# Antibody design against a Bacillales Nudix hydrolase

The target was a Nudix hydrolase family protein from Bacillales.

Target sequence: MEFWQGASAVCVNDQRQLLMVKQGTPEEVKTWALPGGGKNKDETIEECCVREVWEETGYIARAIRELHVKHTQIEPFRVQVHYILIEIVGGNINIQDPDDLLSEWNG

Starting antibody Fv, numbered sequentially along each chain: VH: QVQLQQSGAEVKKPGESLKISCKGSGYSFTDHWIGWVRQMPGKGLEWMGIILPDNNDIRYSPSFQGQVTISADKSISTAYMQWSSLKASDTAMYYCARNKPYRLGGIKIPSISLFAIWGQGTMVTVSS VL: DIQMTQSPSTLSASVGDRVTITCRASQSIDDLLAWYQQKPGKAPKLLIYQTSELQSGVPSRFSGSESGTEFTLTISSLQPDDFATYYCQQTYTSPLTFGQGTKLEIK

Every binding outcome here was computed from a predicted structure, and nothing was measured.

## The target's Glu75 turn and Glu28 loop

Trial 1 combined heavy-chain I112L with light-chain Y92W and L96F, and was predicted to weaken binding relative to its parent, the starting design. Heavy-chain Ile112 and light-chain Tyr92 had both formed backbone-to-backbone hydrogen bonds with target Glu75. Their replacements still lay against target Pro76 and Gln73, respectively, but those bonds were gone, and light-chain Phe96 only grazed Glu75.

Target Glu75 also lost its salt bridge to heavy-chain Arg59 and its contact with light-chain Ser94. The new side chains may have shifted the antibody loops out of register with this turn. The parent was kept.

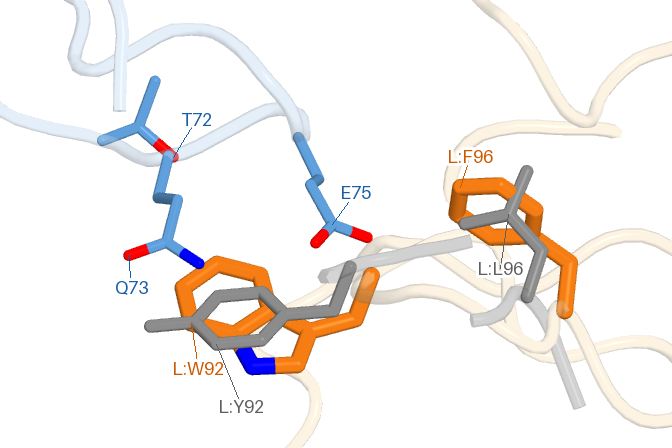
Light-chain Y92W and L96F near target Thr72, Gln73 and Glu75, with old side chains in gray, new ones in orange and target residues in blue. In every panel, a dashed line is a polar contact in that particular model; some don't hold up in repeat predictions, and the text doesn't count them.

In trial 2, heavy-chain R59V and R103N were predicted to impair binding severely. Arg59 had paired with target Glu75 and rested on Pro76, while Arg103 had paired with target Glu28. Removing positive charges opposite acidic residues was a plausible cause, but the variant could not be placed reliably on the target, so its contacts were unknown. Neither change was retained.

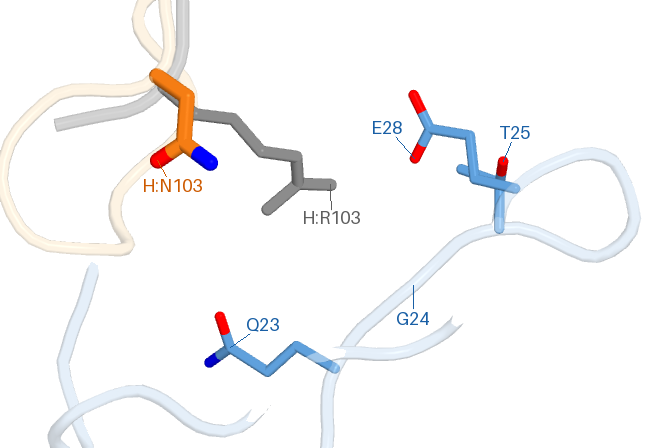
Heavy-chain R103N with target Gln23, Gly24, Thr25 and Glu28.

Trial 3 introduced heavy-chain S111G with light-chain D30E and S94T, a set predicted to strengthen binding. Heavy-chain Ser111 had packed against target Ile74, whereas glycine only skimmed the stretch from Ile74 to Phe77. The longer light-chain Glu30 kept the hydrogen bond to target Thr72 and added packing there. Light-chain Thr94 held serine's contact with target Glu75 and gained hydrogen bonds to it.

Elsewhere, heavy-chain Ile109 reached target Ile74, perhaps because glycine let the loop settle differently. Heavy-chain Ile112 left target Pro76, and the salt bridge from heavy-chain Arg59 disappeared, so that bridge was dispensable in this setting. The variant became the parent.

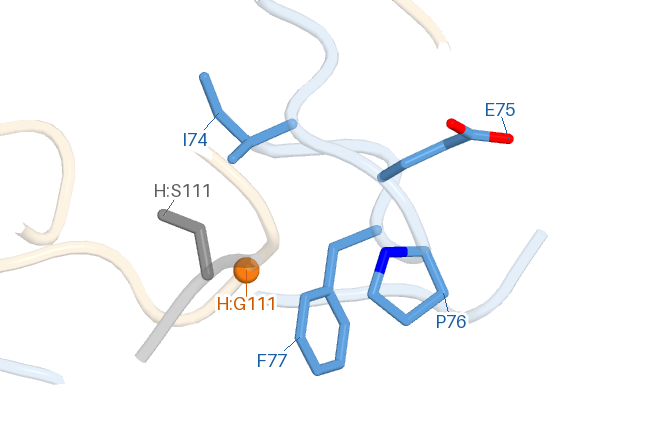
Heavy-chain S111G beside target Ile74, Glu75, Pro76 and Phe77.

## The strand surface around target Val81

Heavy-chain L104I and I112M, in trial 4, were predicted to improve binding. Ile104 covered target Lys70 and Val81 as leucine had, preserving a nonpolar contact with different branching. Met112 kept the backbone hydrogen bond to target Glu75 and also packed against it, possibly helped by its flexible, unbranched side chain. Heavy-chain Trp33 came onto target Pro76, while light-chain Thr94 lost its packing on Glu75. The effects of the two changes could not be separated, and both were carried forward.

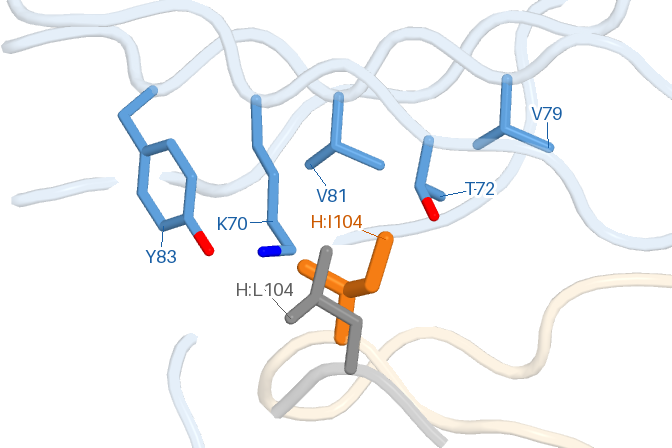
Heavy-chain L104I among target Lys70, Thr72, Val79, Val81 and Tyr83.

Trial 5 made heavy-chain I104D, G105Y and I107N, which together were predicted to weaken binding. Asp104 formed a salt bridge with target Lys70 and a hydrogen bond with Tyr83, but gave up isoleucine's contact with Val81. Tyr105 lay against target Leu34 and Tyr83, where glycine had only brushed Ala33. Ile107 had nestled among target Trp4, Ala7, Ser8, Gly36 and Gly37; asparagine stayed in that pocket and hydrogen-bonded to Ser8 and the Ala7 backbone.

Polar groups must shed water to enter an interface, and these new bonds may not have repaid that cost. The parent remained as it was.

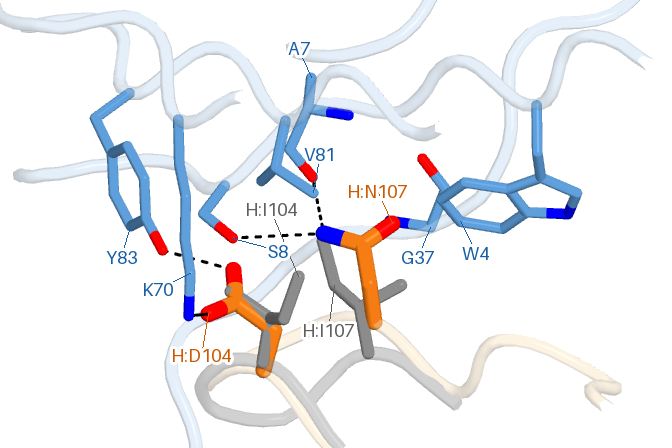
Heavy-chain I107N and I104D with target Trp4, Ala7, Ser8, Lys70, Val81 and Tyr83.

## Target Trp4, Ile74 and their surroundings

For trial 6, heavy-chain I109P and G111L were joined by light-chain L32G, and the set was predicted to weaken binding greatly. In the parent, heavy-chain Ile109 spanned target Trp4, Ile74 and Val79, and light-chain Leu32 also covered Ile74. No dependable structure of the complex emerged for the variant, which was dropped. It may have stripped cover from this hydrophobic patch while crowding the turn beside heavy-chain position 111.

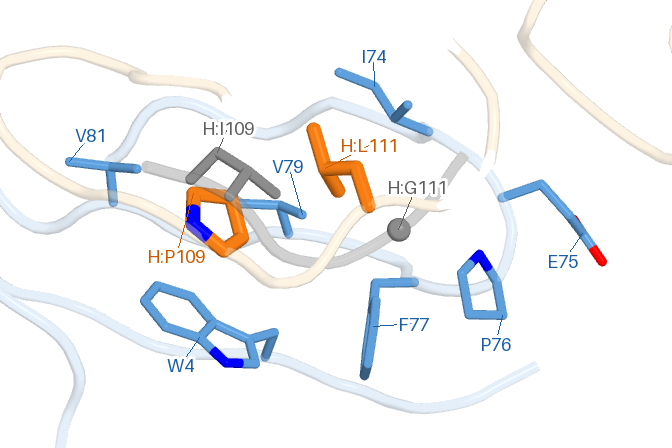
Heavy-chain I109P and G111L with target Trp4, Ile74, Phe77 and Val79.

Trial 7, comprising heavy-chain D57L and G111Q and light-chain L32I, was predicted to impair binding. Heavy-chain Leu57 reached target Glu2, where aspartate had merely grazed Pro76, and Gln111 made only glancing contact despite its size. Light-chain Ile32 did not keep leucine's hold on target Ile74.

Light-chain Glu30 also let go of target Thr72, and light-chain Tyr92 lost a backbone hydrogen bond to target Gln73. This suggested a loosening along the light-chain edge, which a new contact between heavy-chain Met112 and target Pro76 did not offset. The changes were discarded.

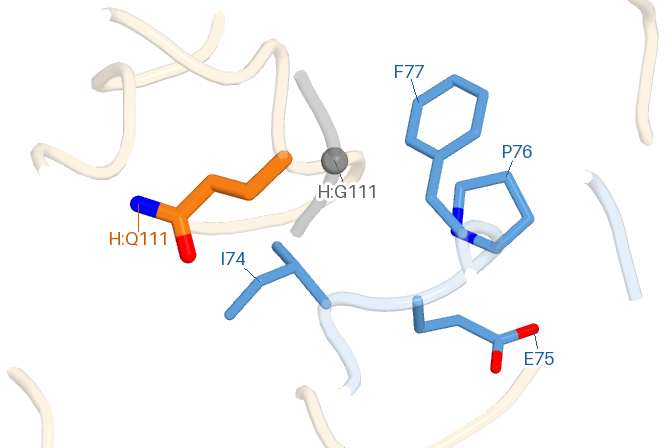
Heavy-chain G111Q alongside target Ile74, Glu75, Pro76 and Phe77.

The pairing of heavy-chain I109L and P110V in trial 8 was predicted to weaken binding sharply. Leu109 still met target Trp4 and Val79 but traded Ile74 for Phe77. Pro110 had sat against the rings of target Trp4 and Phe77, whereas valine scarcely reached Phe77. Light-chain Leu32 also came away from target Ile74, and heavy-chain Ile107 from target Ser8. Proline both restrains a backbone and packs well on aromatic rings, so loop shape probably mattered here as well as hydrophobicity. The parent stood.

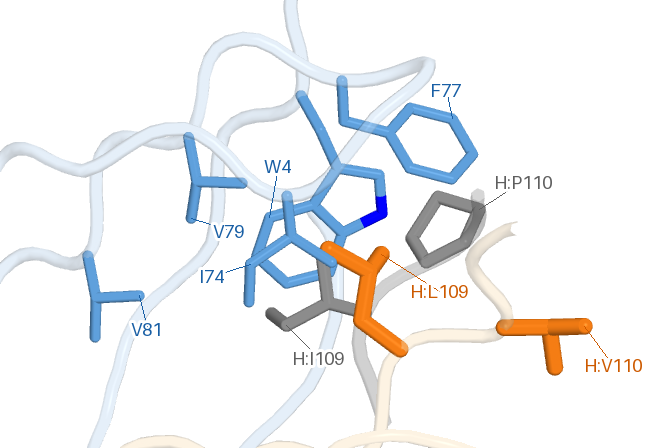
Heavy-chain I109L and P110V against target Trp4, Ile74, Phe77, Val79 and Val81.

Trial 9 brought in heavy-chain D57R and G105R and was predicted to impair binding by a wide margin. Both positions had hardly touched the target; now Arg57 formed a salt bridge with target Glu2 and Arg105 leaned on target Tyr83. Meanwhile, light-chain Leu32 lost target Ile74, and light-chain Thr94 lost a hydrogen bond to target Glu75. These contacts did not fully explain so large a decline. Neither arginine was kept.

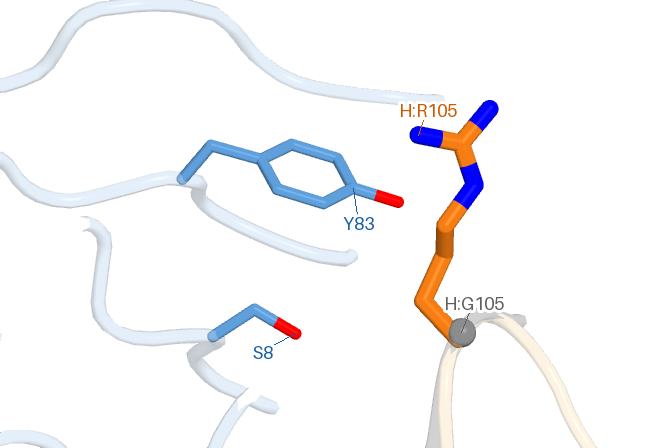
Heavy-chain G105R near target Ser8 and Tyr83.

Heavy-chain I109T and G111L, tested in trial 10, were predicted to weaken binding substantially. The variant's position on the target was too uncertain to read contacts from. Threonine would put a hydroxyl where Ile109 had met target Trp4, Ile74 and Val79, and leucine would add bulk where Gly111 had skirted the target's turn. Either could have been responsible, and the parent was retained.

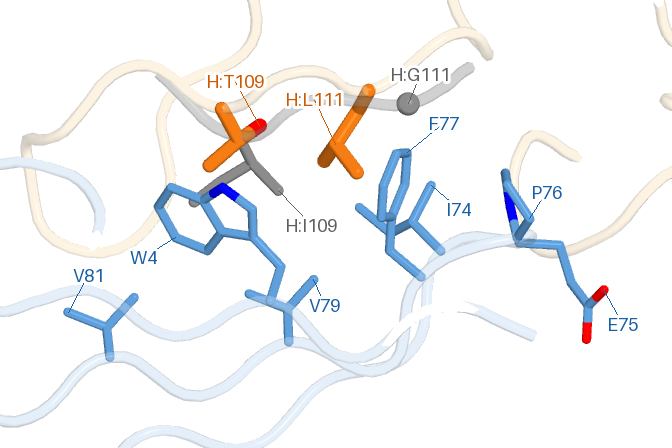
Heavy-chain I109T and G111L with target Trp4, Ile74, Glu75, Phe77 and Val79.

## The pocket by target Gly36 and the wider CDR-H3 footprint

In trial 11, heavy-chain Y102H and I107V were predicted to strengthen binding. His102 packed against target Ile74, as tyrosine had. Val107 kept target Trp4, Gly36 and Gly37, gave up Ala7 and Ser8, and gained Val81. Next to it, heavy-chain Gly106 acquired a backbone hydrogen bond to target Gln23. A smaller nonpolar residue may have seated the loop tip better, although the histidine could also have contributed. Both changes passed into the new parent.

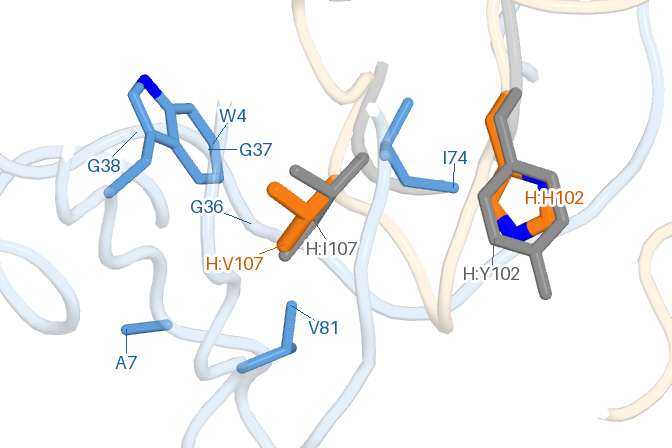
Heavy-chain I107V and Y102H with target Trp4, Gly36, Gly37, Ile74 and Val81.

Trial 12 applied heavy-chain Y27T, R98L and I109V, a combination predicted to impair binding. Thr27 packed against target Glu27 and hydrogen-bonded to it, where tyrosine had made only slight contact. Leu98, however, lost arginine's salt bridge to that glutamate and found no stable partner. Val109 kept the same target neighbours as isoleucine.

Further off, heavy-chain Val107 shifted from target Gly36 to Ala7, and light-chain Leu32 left target Ile74. Target Gln73 lost its hydrogen bond with light-chain Tyr92, while target Gln23 gained one from heavy-chain Arg103. The missing charge pair and looser light-chain contacts may have outweighed the gains, and the variant was set aside.

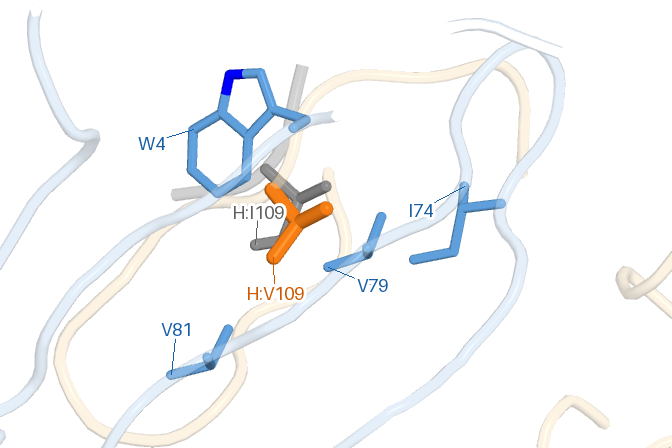
Heavy-chain I109V among target Trp4, Ile74, Val79 and Val81.

With heavy-chain G105R and G111P, trial 13 was predicted to weaken binding drastically. In the parent, Gly105 made a backbone hydrogen bond to target Tyr83, and Gly111 ran lightly along target Ile74 to Phe77. The variant gave no trustworthy binding geometry and was not pursued. Glycine fits tight spaces and permits unusual backbone angles, so a long arginine or a rigid proline may have been incompatible with the loop's bound shape.

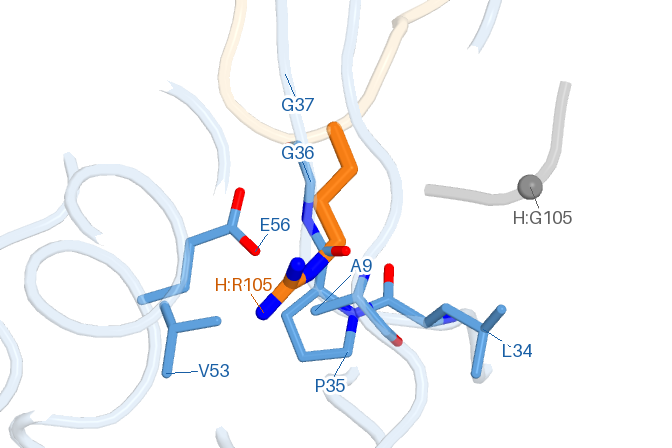
Heavy-chain G105R, laid onto the parent's pose, with target Ala9, Leu34, Pro35, Gly36, Val53 and Glu56.

Trial 14 combined heavy-chain R59E, G106A and I109S, and was predicted to impair binding severely. Arg59 had lightly touched target Glu75 and Pro76, Gly106 had made backbone hydrogen bonds to target Ser8 and Gln23, and Ile109 had covered the hydrophobic patch. Repulsion from Glu75, crowding at the loop tip and lost nonpolar packing were all plausible, but the modelled complex was too uncertain to distinguish them. The parent was unchanged.

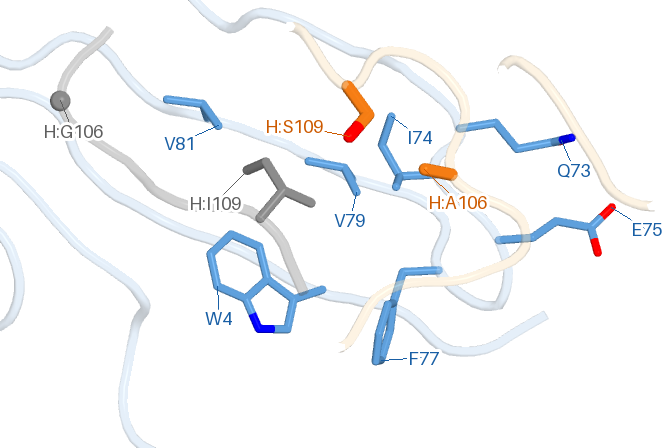
Heavy-chain G106A and I109S, laid onto the parent's pose, with target Trp4, Ile74, Phe77, Val79 and Val81.

## The whole interface

The best design came from trial 11 and was predicted to bind far more strongly than the start, with a confidently modelled interface. It carried heavy-chain Y102H, L104I, I107V, S111G and I112M, and light-chain D30E and S94T.

Final sequence: VH: QVQLQQSGAEVKKPGESLKISCKGSGYSFTDHWIGWVRQMPGKGLEWMGIILPDNNDIRYSPSFQGQVTISADKSISTAYMQWSSLKASDTAMYYCARNKPHRIGGVKIPGMSLFAIWGQGTMVTVSS VL: DIQMTQSPSTLSASVGDRVTITCRASQSIEDLLAWYQQKPGKAPKLLIYQTSELQSGVPSRFSGSESGTEFTLTISSLQPDDFATYYCQQTYTTPLTFGQGTKLEIK

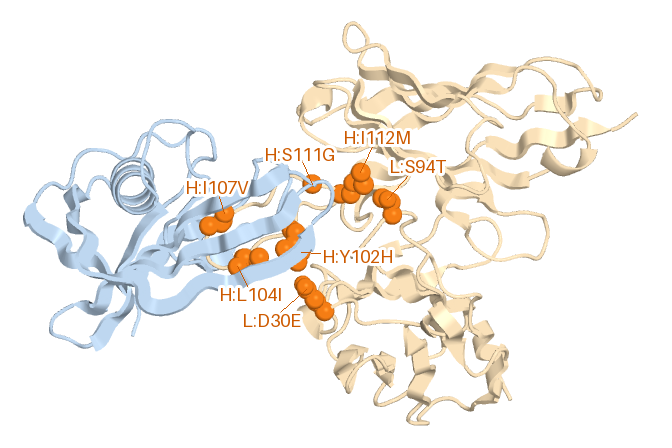
The final complex, with the target in pale blue, the binder in pale orange and side chains that differ from the start as orange spheres.

The predictions favored a heavy-chain CDR-H3 that laid compact nonpolar side chains on the target's strands: Ile104 on target Lys70, Val81 and Tyr83, Val107 by target Gly36 and Gly37, and Ile109 and Pro110 around target Trp4. They also favored glycine at heavy-chain positions 105, 106 and 111, probably for close approach and backbone freedom.

Along the edge, the preferred design covered target Ile74 with heavy-chain His102 and light-chain Leu32. It offered hydrogen bonds to target Glu75 from the heavy-chain Met112 backbone and light-chain Thr93 and Thr94, and to target Thr72 from light-chain Glu30. Heavy-chain Arg98 and Arg103 supplied positive charge opposite target Glu27 and Glu28.

Because changes always came in groups, each single-position preference remained an inference. With that limit, the predictions disfavored polar residues at heavy-chain 104, 107 and 109, reshaping the Ile109 and Pro110 pair, enlarging the loop's glycines, removing Arg98 or Arg103, and gaining new contacts at the expense of the light chain's hold on target Ile74.